Engineer: How does a small helical binder grip a surface that mixes exposed aromatic and aliphatic side chains with acidic ones? That is the problem on this flavodoxin from an unclassified Psychrobacillus.

The target sequence: MKAIICYLSYSGNTEEIAELLQNQLENSEYQVEIYCIGIGVLPDLQLYDLVFLGTFTWDQGGIPDEMKDFLRDLGYRPENSYIFGSGDTQFGGDELFCGAVDKLVCYCNSSYQGLKIEQSPRGSQEKIVTKWLEGVLNHAKGKNIRTKKSKQINRNI

The starting binder, with 65 residues: MTIREQIEKLIKKARKREQAEVDRKEELAKNGEISAEKAERLIDYFHRMGKYSEEGYQRILEKNQ

This is the structural model for those sequences.
């Protein structure tokens, strides 16, 4: 099973989340690829069983320009991606906290909640990351079961 | 485009975005929409973001050389 983590990070907070996810995914039998958005060859996300998109939130709850450029360059909507990110409540309060995560969840038509971390994932927030990924893996198993049922029904018609 | 060229472009874009936010916060303070103290804090934050972006991308460049 293959996973890709595409992330954008300035201060390193979102990068730390990506590293925690990578370590836990590798412990769960996934081969993990890391893509730092904008650097290197644009990946084909369709080659992966799990796709993670990691962002920070810009002023006014916005998605960073580098993430917008990445989504445009893909040429398709990365549907069913799992979204994570870091934020800072000092610069928008609760209403704007991790607003980029919410926007990406909407854009990707994600059926699973996004992960929102205040600044660094260190300390008690590591448990939040771990629990979220457990939920992701359970959600992905349920989706695979539904996909197999749909294919089996179509063959019987 | 080389990895170095890609990273240099990303740094330039991040610094341009930093300056645009700084200019915007200065304008808001001039118009009385935010206090001078709040503008100063936000400007400091965006300057730190620009510094962090340059340091972060430079670290990635060094790993790829």
């Amino acid at each position: 099973m293959k996973a890709i983590i595409c992330y954008l990070s300035y201060s390193g907070n979102t990068e730390e989340i990506a590293e925690l996810l990578q370590n836990q995914l590798e412990n769960s039998e996934y081969q993990v690829e890391i893509y730092c958005i904008g650097i290197g060859v644009l990946p084909d996300l369709q080659l992966y069983d799990l796709v993670f998109l990691g962002t920070f939130t810009w002023d006014q709850g916005g998605i960073p320009d580098e993430m917008k450029d990445f989504l445009r360059d893909l040429g398709y909507r990365p549907e069913n991606s799992y979204i994570f990110g870091s934020g800072d409540t000092q610069f928008g309060g609760d209403e704007l906290f991790c607003g980029a995560v919410d926007k990406l969840v909407c854009y990707c038509n994600s059926s699973y909640q996004g992960l929102k971390i205040e600044q660094s994932p260190r300390g008690s927030q590591e448990k939040i990351v771990t629990k979220w990924l457990e939920g992701v893996l359970n959600h992905a198993k349920g989706k695979n079961i539904r996909t197999k049922k749909s294919k089996q029904i179509n063959r019987n018609i | 485009m080389t990895i170095r060229e890609q990273i240099e472009k990303l740094i330039k874009k991040a610094r341009k975005r930093e300056q645009a936010e700084v200019d915007r916060k200065e304008e808001l303070a001039k118009n009385g929409e935010i206090s001078a103290e709040k503008a100063e804090r936000l400007i400091d934050y965006f300057h730190r973001m620009g510094k962090y972006s340059e340091e972060g991308y430079q670290r990635i460049l060094e790993k790829n050389q």

Analyst: Every structure and binding outcome here is computed, not measured. The target offers Y10, I39, W58 and F91 as nonpolar surfaces, alongside acidic D59, D65, E66 and D69. The binder meets them with two helices, and each candidate is compared with the running best.

Engineer: How does K13->M, in the first helix, affect recognition of the target?

Analyst: Predicted recognition improves, making this the running best. The lysine forms a salt bridge with target D69, whereas methionine lies against D65 and E66. Contacts also shift elsewhere, so the gain need not be purely local.

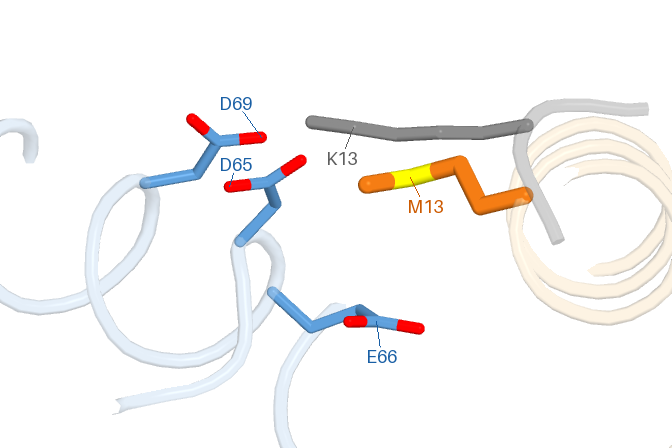
K13->M near target D65, E66 and D69, with the old side chain gray, the new one orange and target residues blue. The close-ups each come from a single predicted structure, whose polar contacts are dashed; the description keeps to bonds found in a majority of the models.

Engineer: Briefly: E21->H and binding?

Analyst: It greatly impairs predicted binding and is dropped. The first-helix glutamate touches target W58 and D59, despite sharing the aspartate's charge. Histidine removes that repulsion, yet the binder has no reliable placement. Perhaps the ring fits poorly there.

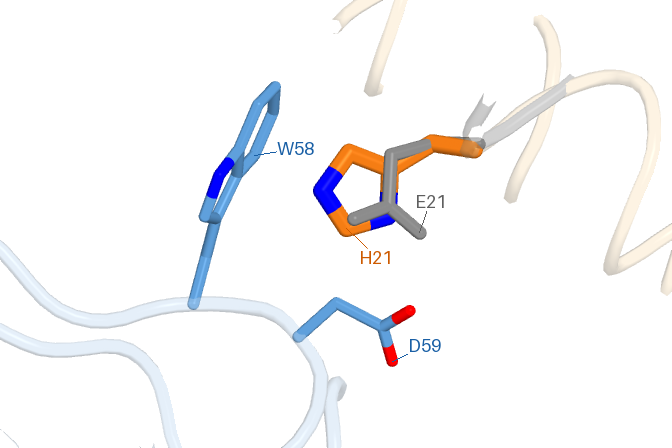
E21->H overlaid on the earlier pose, beside target W58 and D59.

Engineer: How would you categorise R41->A + L42->A, in the second helix?

Analyst: As affinity-enhancing in the prediction, so both join the running best. Position 41 has no lasting target contact either way. Leucine 42 only grazes target Q90, while alanine rests against F91, and binder A14 and R17 gain contact with target Y10. Less bulk may let the helices settle closer, but neither swap can take sole credit.

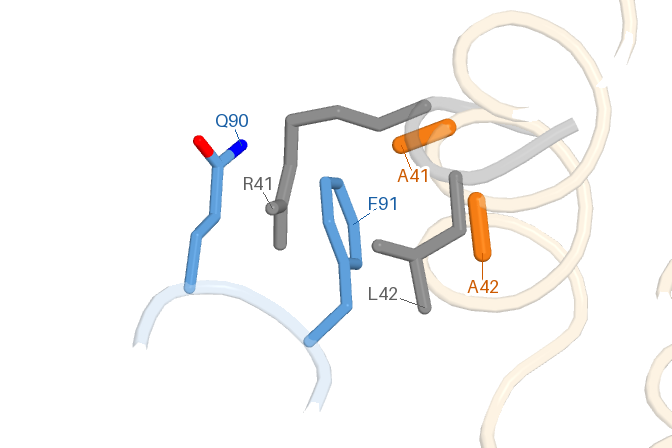
R41->A + L42->A, with target Q90 and F91.

Engineer: With K25->R + A42->L, would the complex be more or less stable?

Analyst: Much less stable, by prediction, so neither stays. Arginine keeps the first helix's salt bridge to target D59, and leucine still meets F91. However, binder R24 loses contact with target Q60, and binder F46 with D59. Restored bulk at 42 might shift the fit, though the pair hides which swap matters.

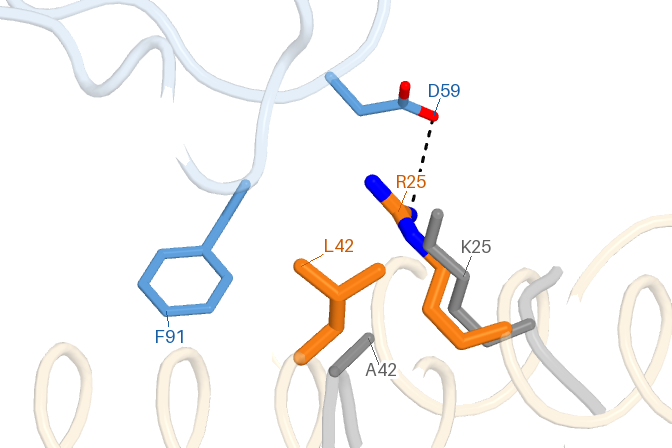
K25->R + A42->L, with target D59 and F91.

Engineer: In the model, does I60->M tighten or loosen the complex?

Analyst: It loosens the modelled complex and is set aside. Late in the second helix, isoleucine sits against target I39. Methionine reaches C36 instead, and binder A14 and R17 lose target Y10. The branched side chain seems better suited to holding I39.

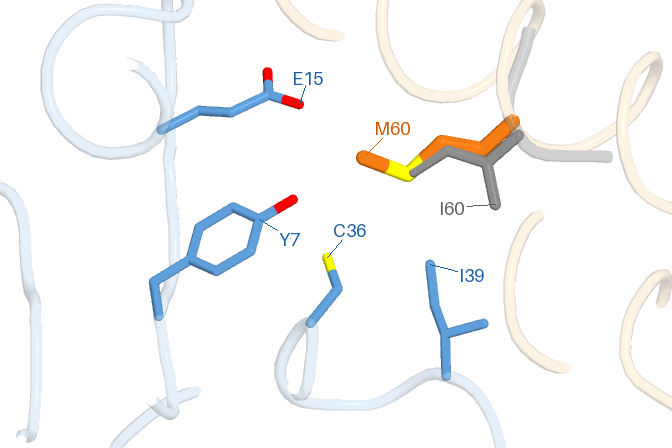
I60->M, with target Y7, E15, C36 and I39.

Engineer: What do R17->N + E21->S do to recognition?

Analyst: Recognition is predicted to improve, and both enter the running best. Arginine 17 lies across target Y10, W58 and P64. Asparagine keeps the W58 contact and hydrogen-bonds to Y10 and E66. Serine 21 removes the negative charge beside target D59 and hydrogen-bonds to it and W58. Short polar groups appear to suit this stretch, even though binder K25 loses its salt bridge to D59.

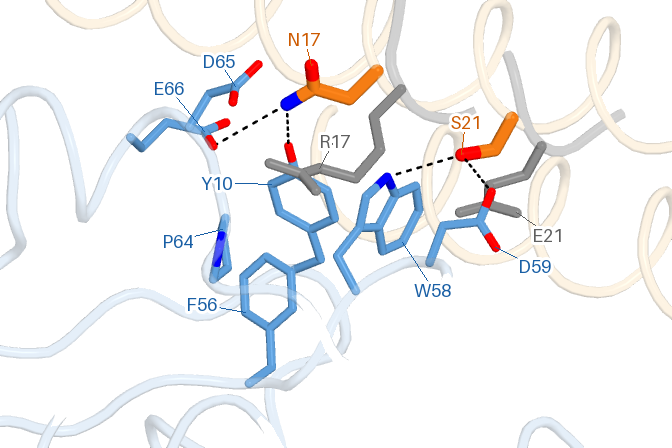
R17->N + E21->S, with target residues including Y10, W58, D59 and E66.

Engineer: And N17->H + A42->M, for binding?

Analyst: They severely impair predicted binding and are discarded. No dependable complex emerges. Histidine may not reproduce asparagine's hydrogen bonds to target Y10 and E66, while methionine adds bulk where alanine just brushes F91. Either could be responsible.

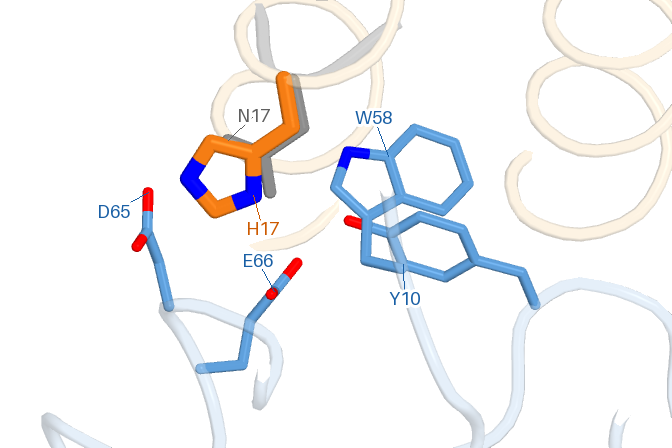
N17->H overlaid on the earlier pose, with target Y10, W58, D65 and E66.

Engineer: Which affinity category fits L10->T + M49->E?

Analyst: Strongly affinity-reducing in the model, with no trustworthy binding arrangement, so neither is kept. Leucine on the first helix covers target G38 and I39, and methionine on the second covers Y10, S11 and W58. The pair plausibly sacrifices nonpolar contact while bringing a negative charge toward an acidic target.

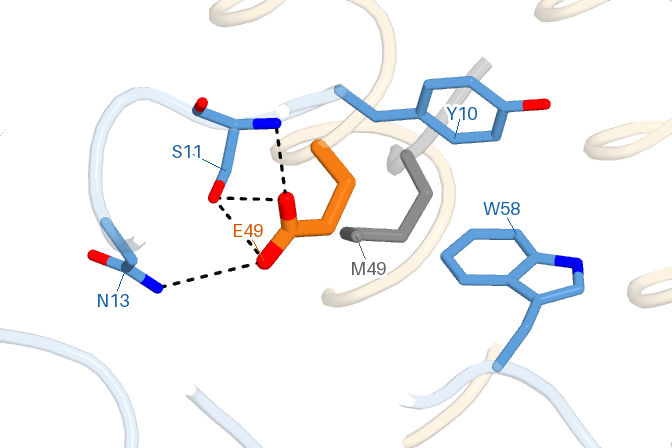
M49->E, with target Y10, S11, N13 and W58.

Engineer: Would S53->G change the stability of the complex?

Analyst: The predicted complex is about equally stable, and serine stays. This second-helix residue touches target Y10 and shares a backbone hydrogen bond with it. Glycine retains only a glancing contact, but binder Y57 now meets Y10, which may compensate.

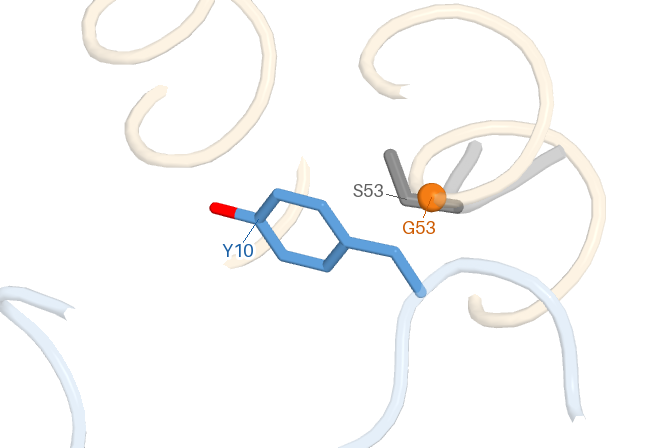
S53->G beside target Y10.

Engineer: Do E18->P + S21->E tighten or loosen things?

Analyst: They loosen the modelled complex sharply, leaving its arrangement uncertain, and are dropped. Glutamate 18 hardly reaches target W58, but proline could disrupt the first helix. The other swap replaces serine, a hydrogen-bond partner of target W58 and D59, with a charge that D59 should repel. Their effects cannot be separated.

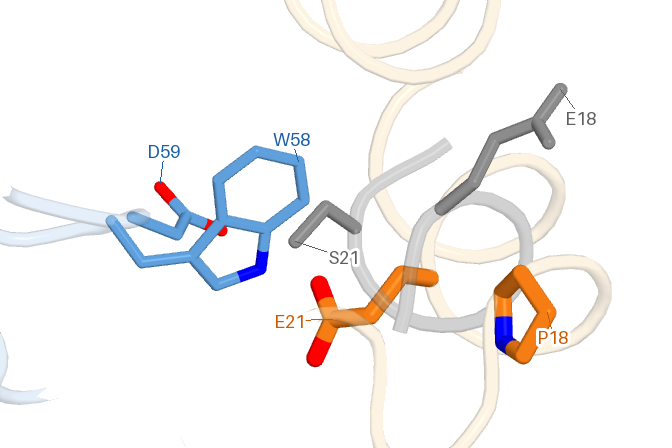
E18->P + S21->E overlaid on the earlier pose, with target W58 and D59.

Engineer: How well does the binder recognise the target with A42->K?

Analyst: Predicted recognition suffers badly, so alanine remains. It sits at the edge of target F91, and with lysine the binder finds no convincing position. This swap comes alone, and together with the leucine and methionine candidates it suggests that position 42 favors a small side chain.

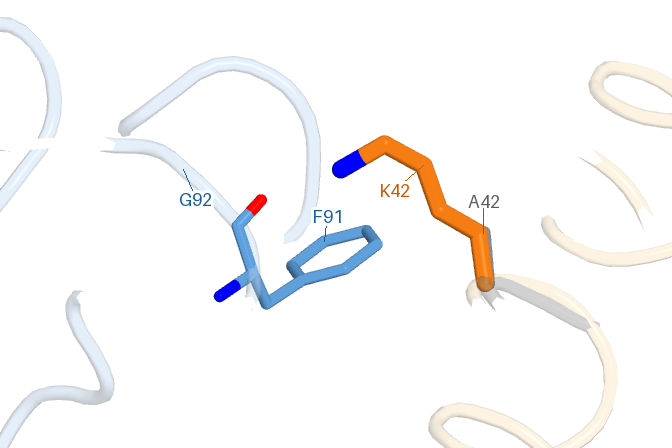
A42->K overlaid on the earlier pose, near target F91 and G92.

Engineer: Briefly, what about M13->K + N17->R?

Analyst: They heavily impair predicted binding and are not retained. Lysine forms a salt bridge with target D69, and arginine with E66. But asparagine's hydrogen bonds disappear, and binder S21 loses its bond to target D59. The added charge pairs apparently cannot replace that close polar fit.

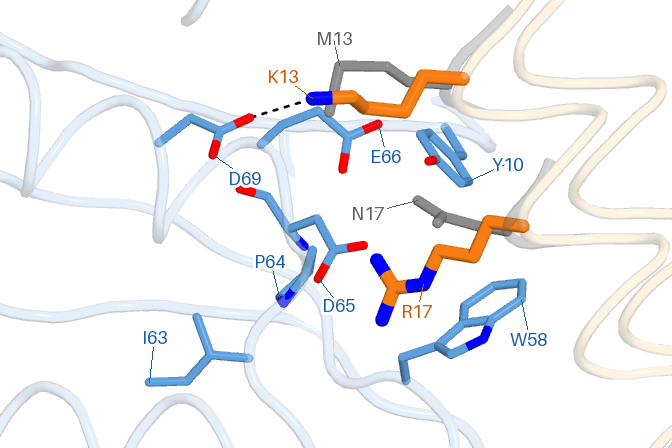
M13->K + N17->R, with target residues including Y10, W58, E66 and D69.

Engineer: Categorise M13->L + R24->M for affinity.

Analyst: Strongly affinity-reducing, as computed, so the running best stands. The model cannot place this binder with any certainty. Leucine introduces branching against target D65 and E66. Methionine at 24, on the first helix, cannot reproduce arginine's salt bridge to target D59 or its hydrogen bond to Q60. That loss is a plausible cause, but is not isolated.

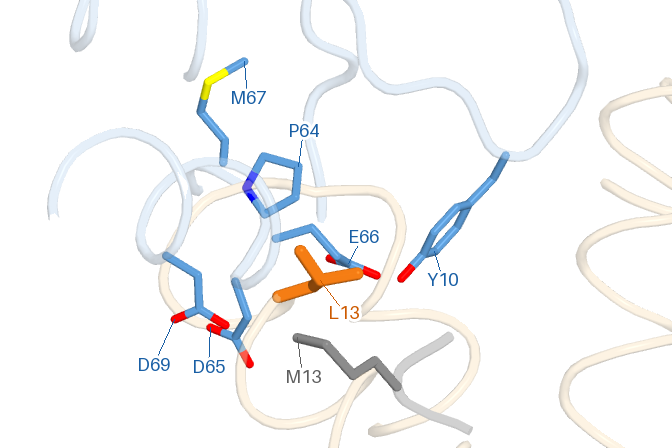
M13->L overlaid on the earlier pose, with target residues including D65, E66 and D69.

Engineer: Is the complex more or less stable with M13->L + N17->F?

Analyst: Far less stable in the prediction, with no credible docking, and both are discarded. Phenylalanine is bulky and cannot make asparagine's hydrogen bonds to target Y10 and E66. Leucine again replaces the methionine against target D65 and E66, so it could contribute to both setbacks.

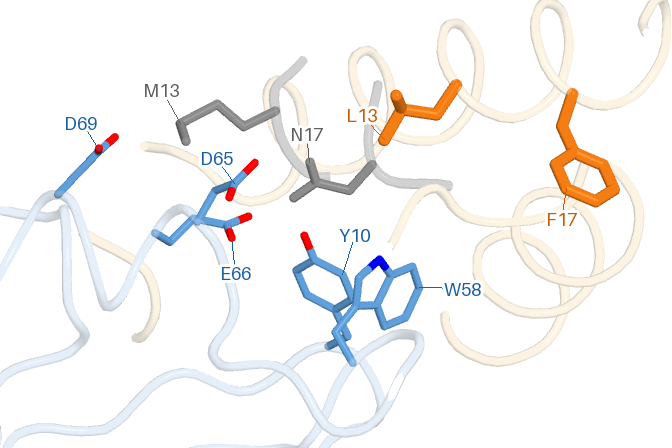
M13->L + N17->F overlaid on the earlier pose, with target Y10, W58, D65, E66 and D69.

Engineer: Does M13->K alone tighten or loosen the complex?

Analyst: Neither; the modelled complex is about as tight, and methionine stays. Lysine keeps the contacts with target D65 and E66 and adds a salt bridge to D65. Methionine's earlier advantage therefore seems to depend on its surroundings. This also points to N17->R, alone or in combination, as the trouble in M13->K + N17->R.

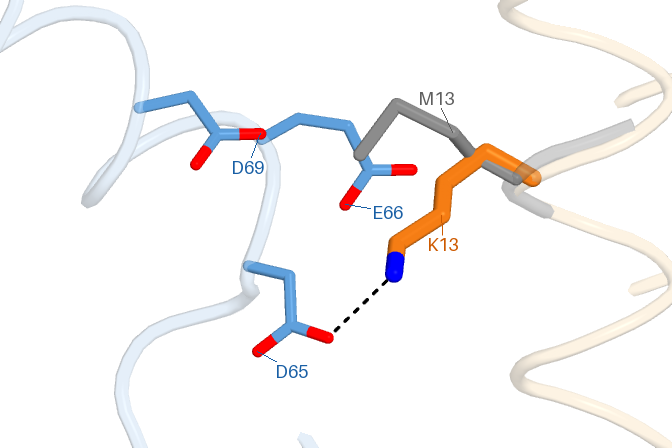
M13->K, with target D65, E66 and D69.

Engineer: What happens to recognition with L10->K + A14->Y?

Analyst: Predicted recognition suffers greatly, and neither is adopted. Lysine gives up target G38 but keeps I39, adding a hydrogen bond to the I37 backbone and a salt bridge to E66. Tyrosine keeps alanine's contact with target Y10, reaches F56 and hydrogen-bonds to E66. Meanwhile, binder N17 loses its hold on target Y10 and W58, so the new contacts may displace more useful ones.

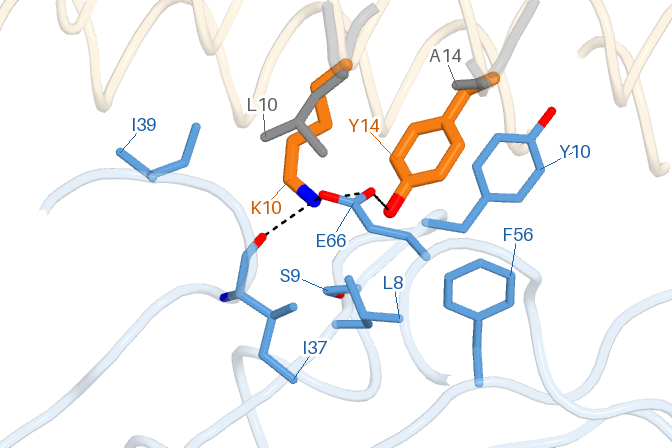
L10->K + A14->Y, with target residues including Y10, I37, I39, F56 and E66.

Engineer: In short, Q6->R and binding?

Analyst: It greatly impairs predicted binding, so glutamine stays. Early in the first helix, glutamine leans on target I39 and hydrogen-bonds to the G40 backbone. With arginine, no reliable arrangement appears. The longer, charged side chain may not fit this loop.

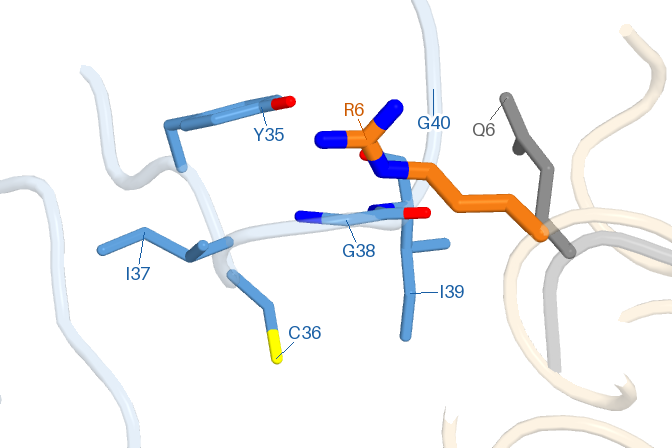
Q6->R overlaid on the earlier pose, with target residues including G38, I39 and G40.

Engineer: Which design comes out best overall?

Analyst: The one carrying K13->M + R17->N + E21->S + R41->A + L42->A. It has a confidently modelled interface and is predicted to bind far better than the start.

Its sequence: MTIREQIEKLIKMARKNEQASVDRKEELAKNGEISAEKAEAAIDYFHRMGKYSEEGYQRILEKNQ

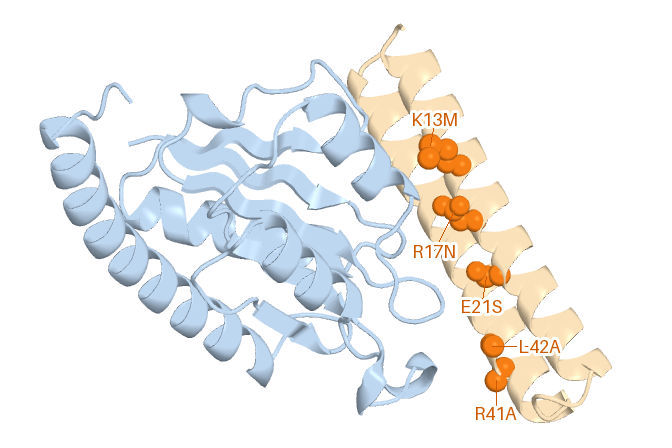
The final complex, with the target pale blue, the binder pale orange and side chains that differ from the start as orange spheres.

Engineer: What does this target want from a binder?

Analyst: The predictions favor nonpolar cover for target I39, supplied by binder I3, I7, L10, Y57 and I60, with Q6 bonding to the neighbouring backbone. Binder A14, Y45, F46 and M49 cover the aromatic patch of target Y10, W58 and F91.

Around target Y10, W58, D59 and E66, they favor short hydrogen-bonding side chains, binder N17 and S21, although those arrive together. Binder R24 supplies a positive partner for target D59. Position 13 accepts methionine or lysine in the final setting, 53 accepts serine or glycine, and 42 does best small.

The predictions argue against arginine at 6, histidine at 21, lysine at 42 and methionine at 60. Paired swaps also caution against bulk at 14 or 17, acid at 21 or 49, polar residues at 10 and proline in the first helix. Above all, avoid adding positive charge simply because the target is acidic: in these models, fit appears to matter more than extra salt bridges.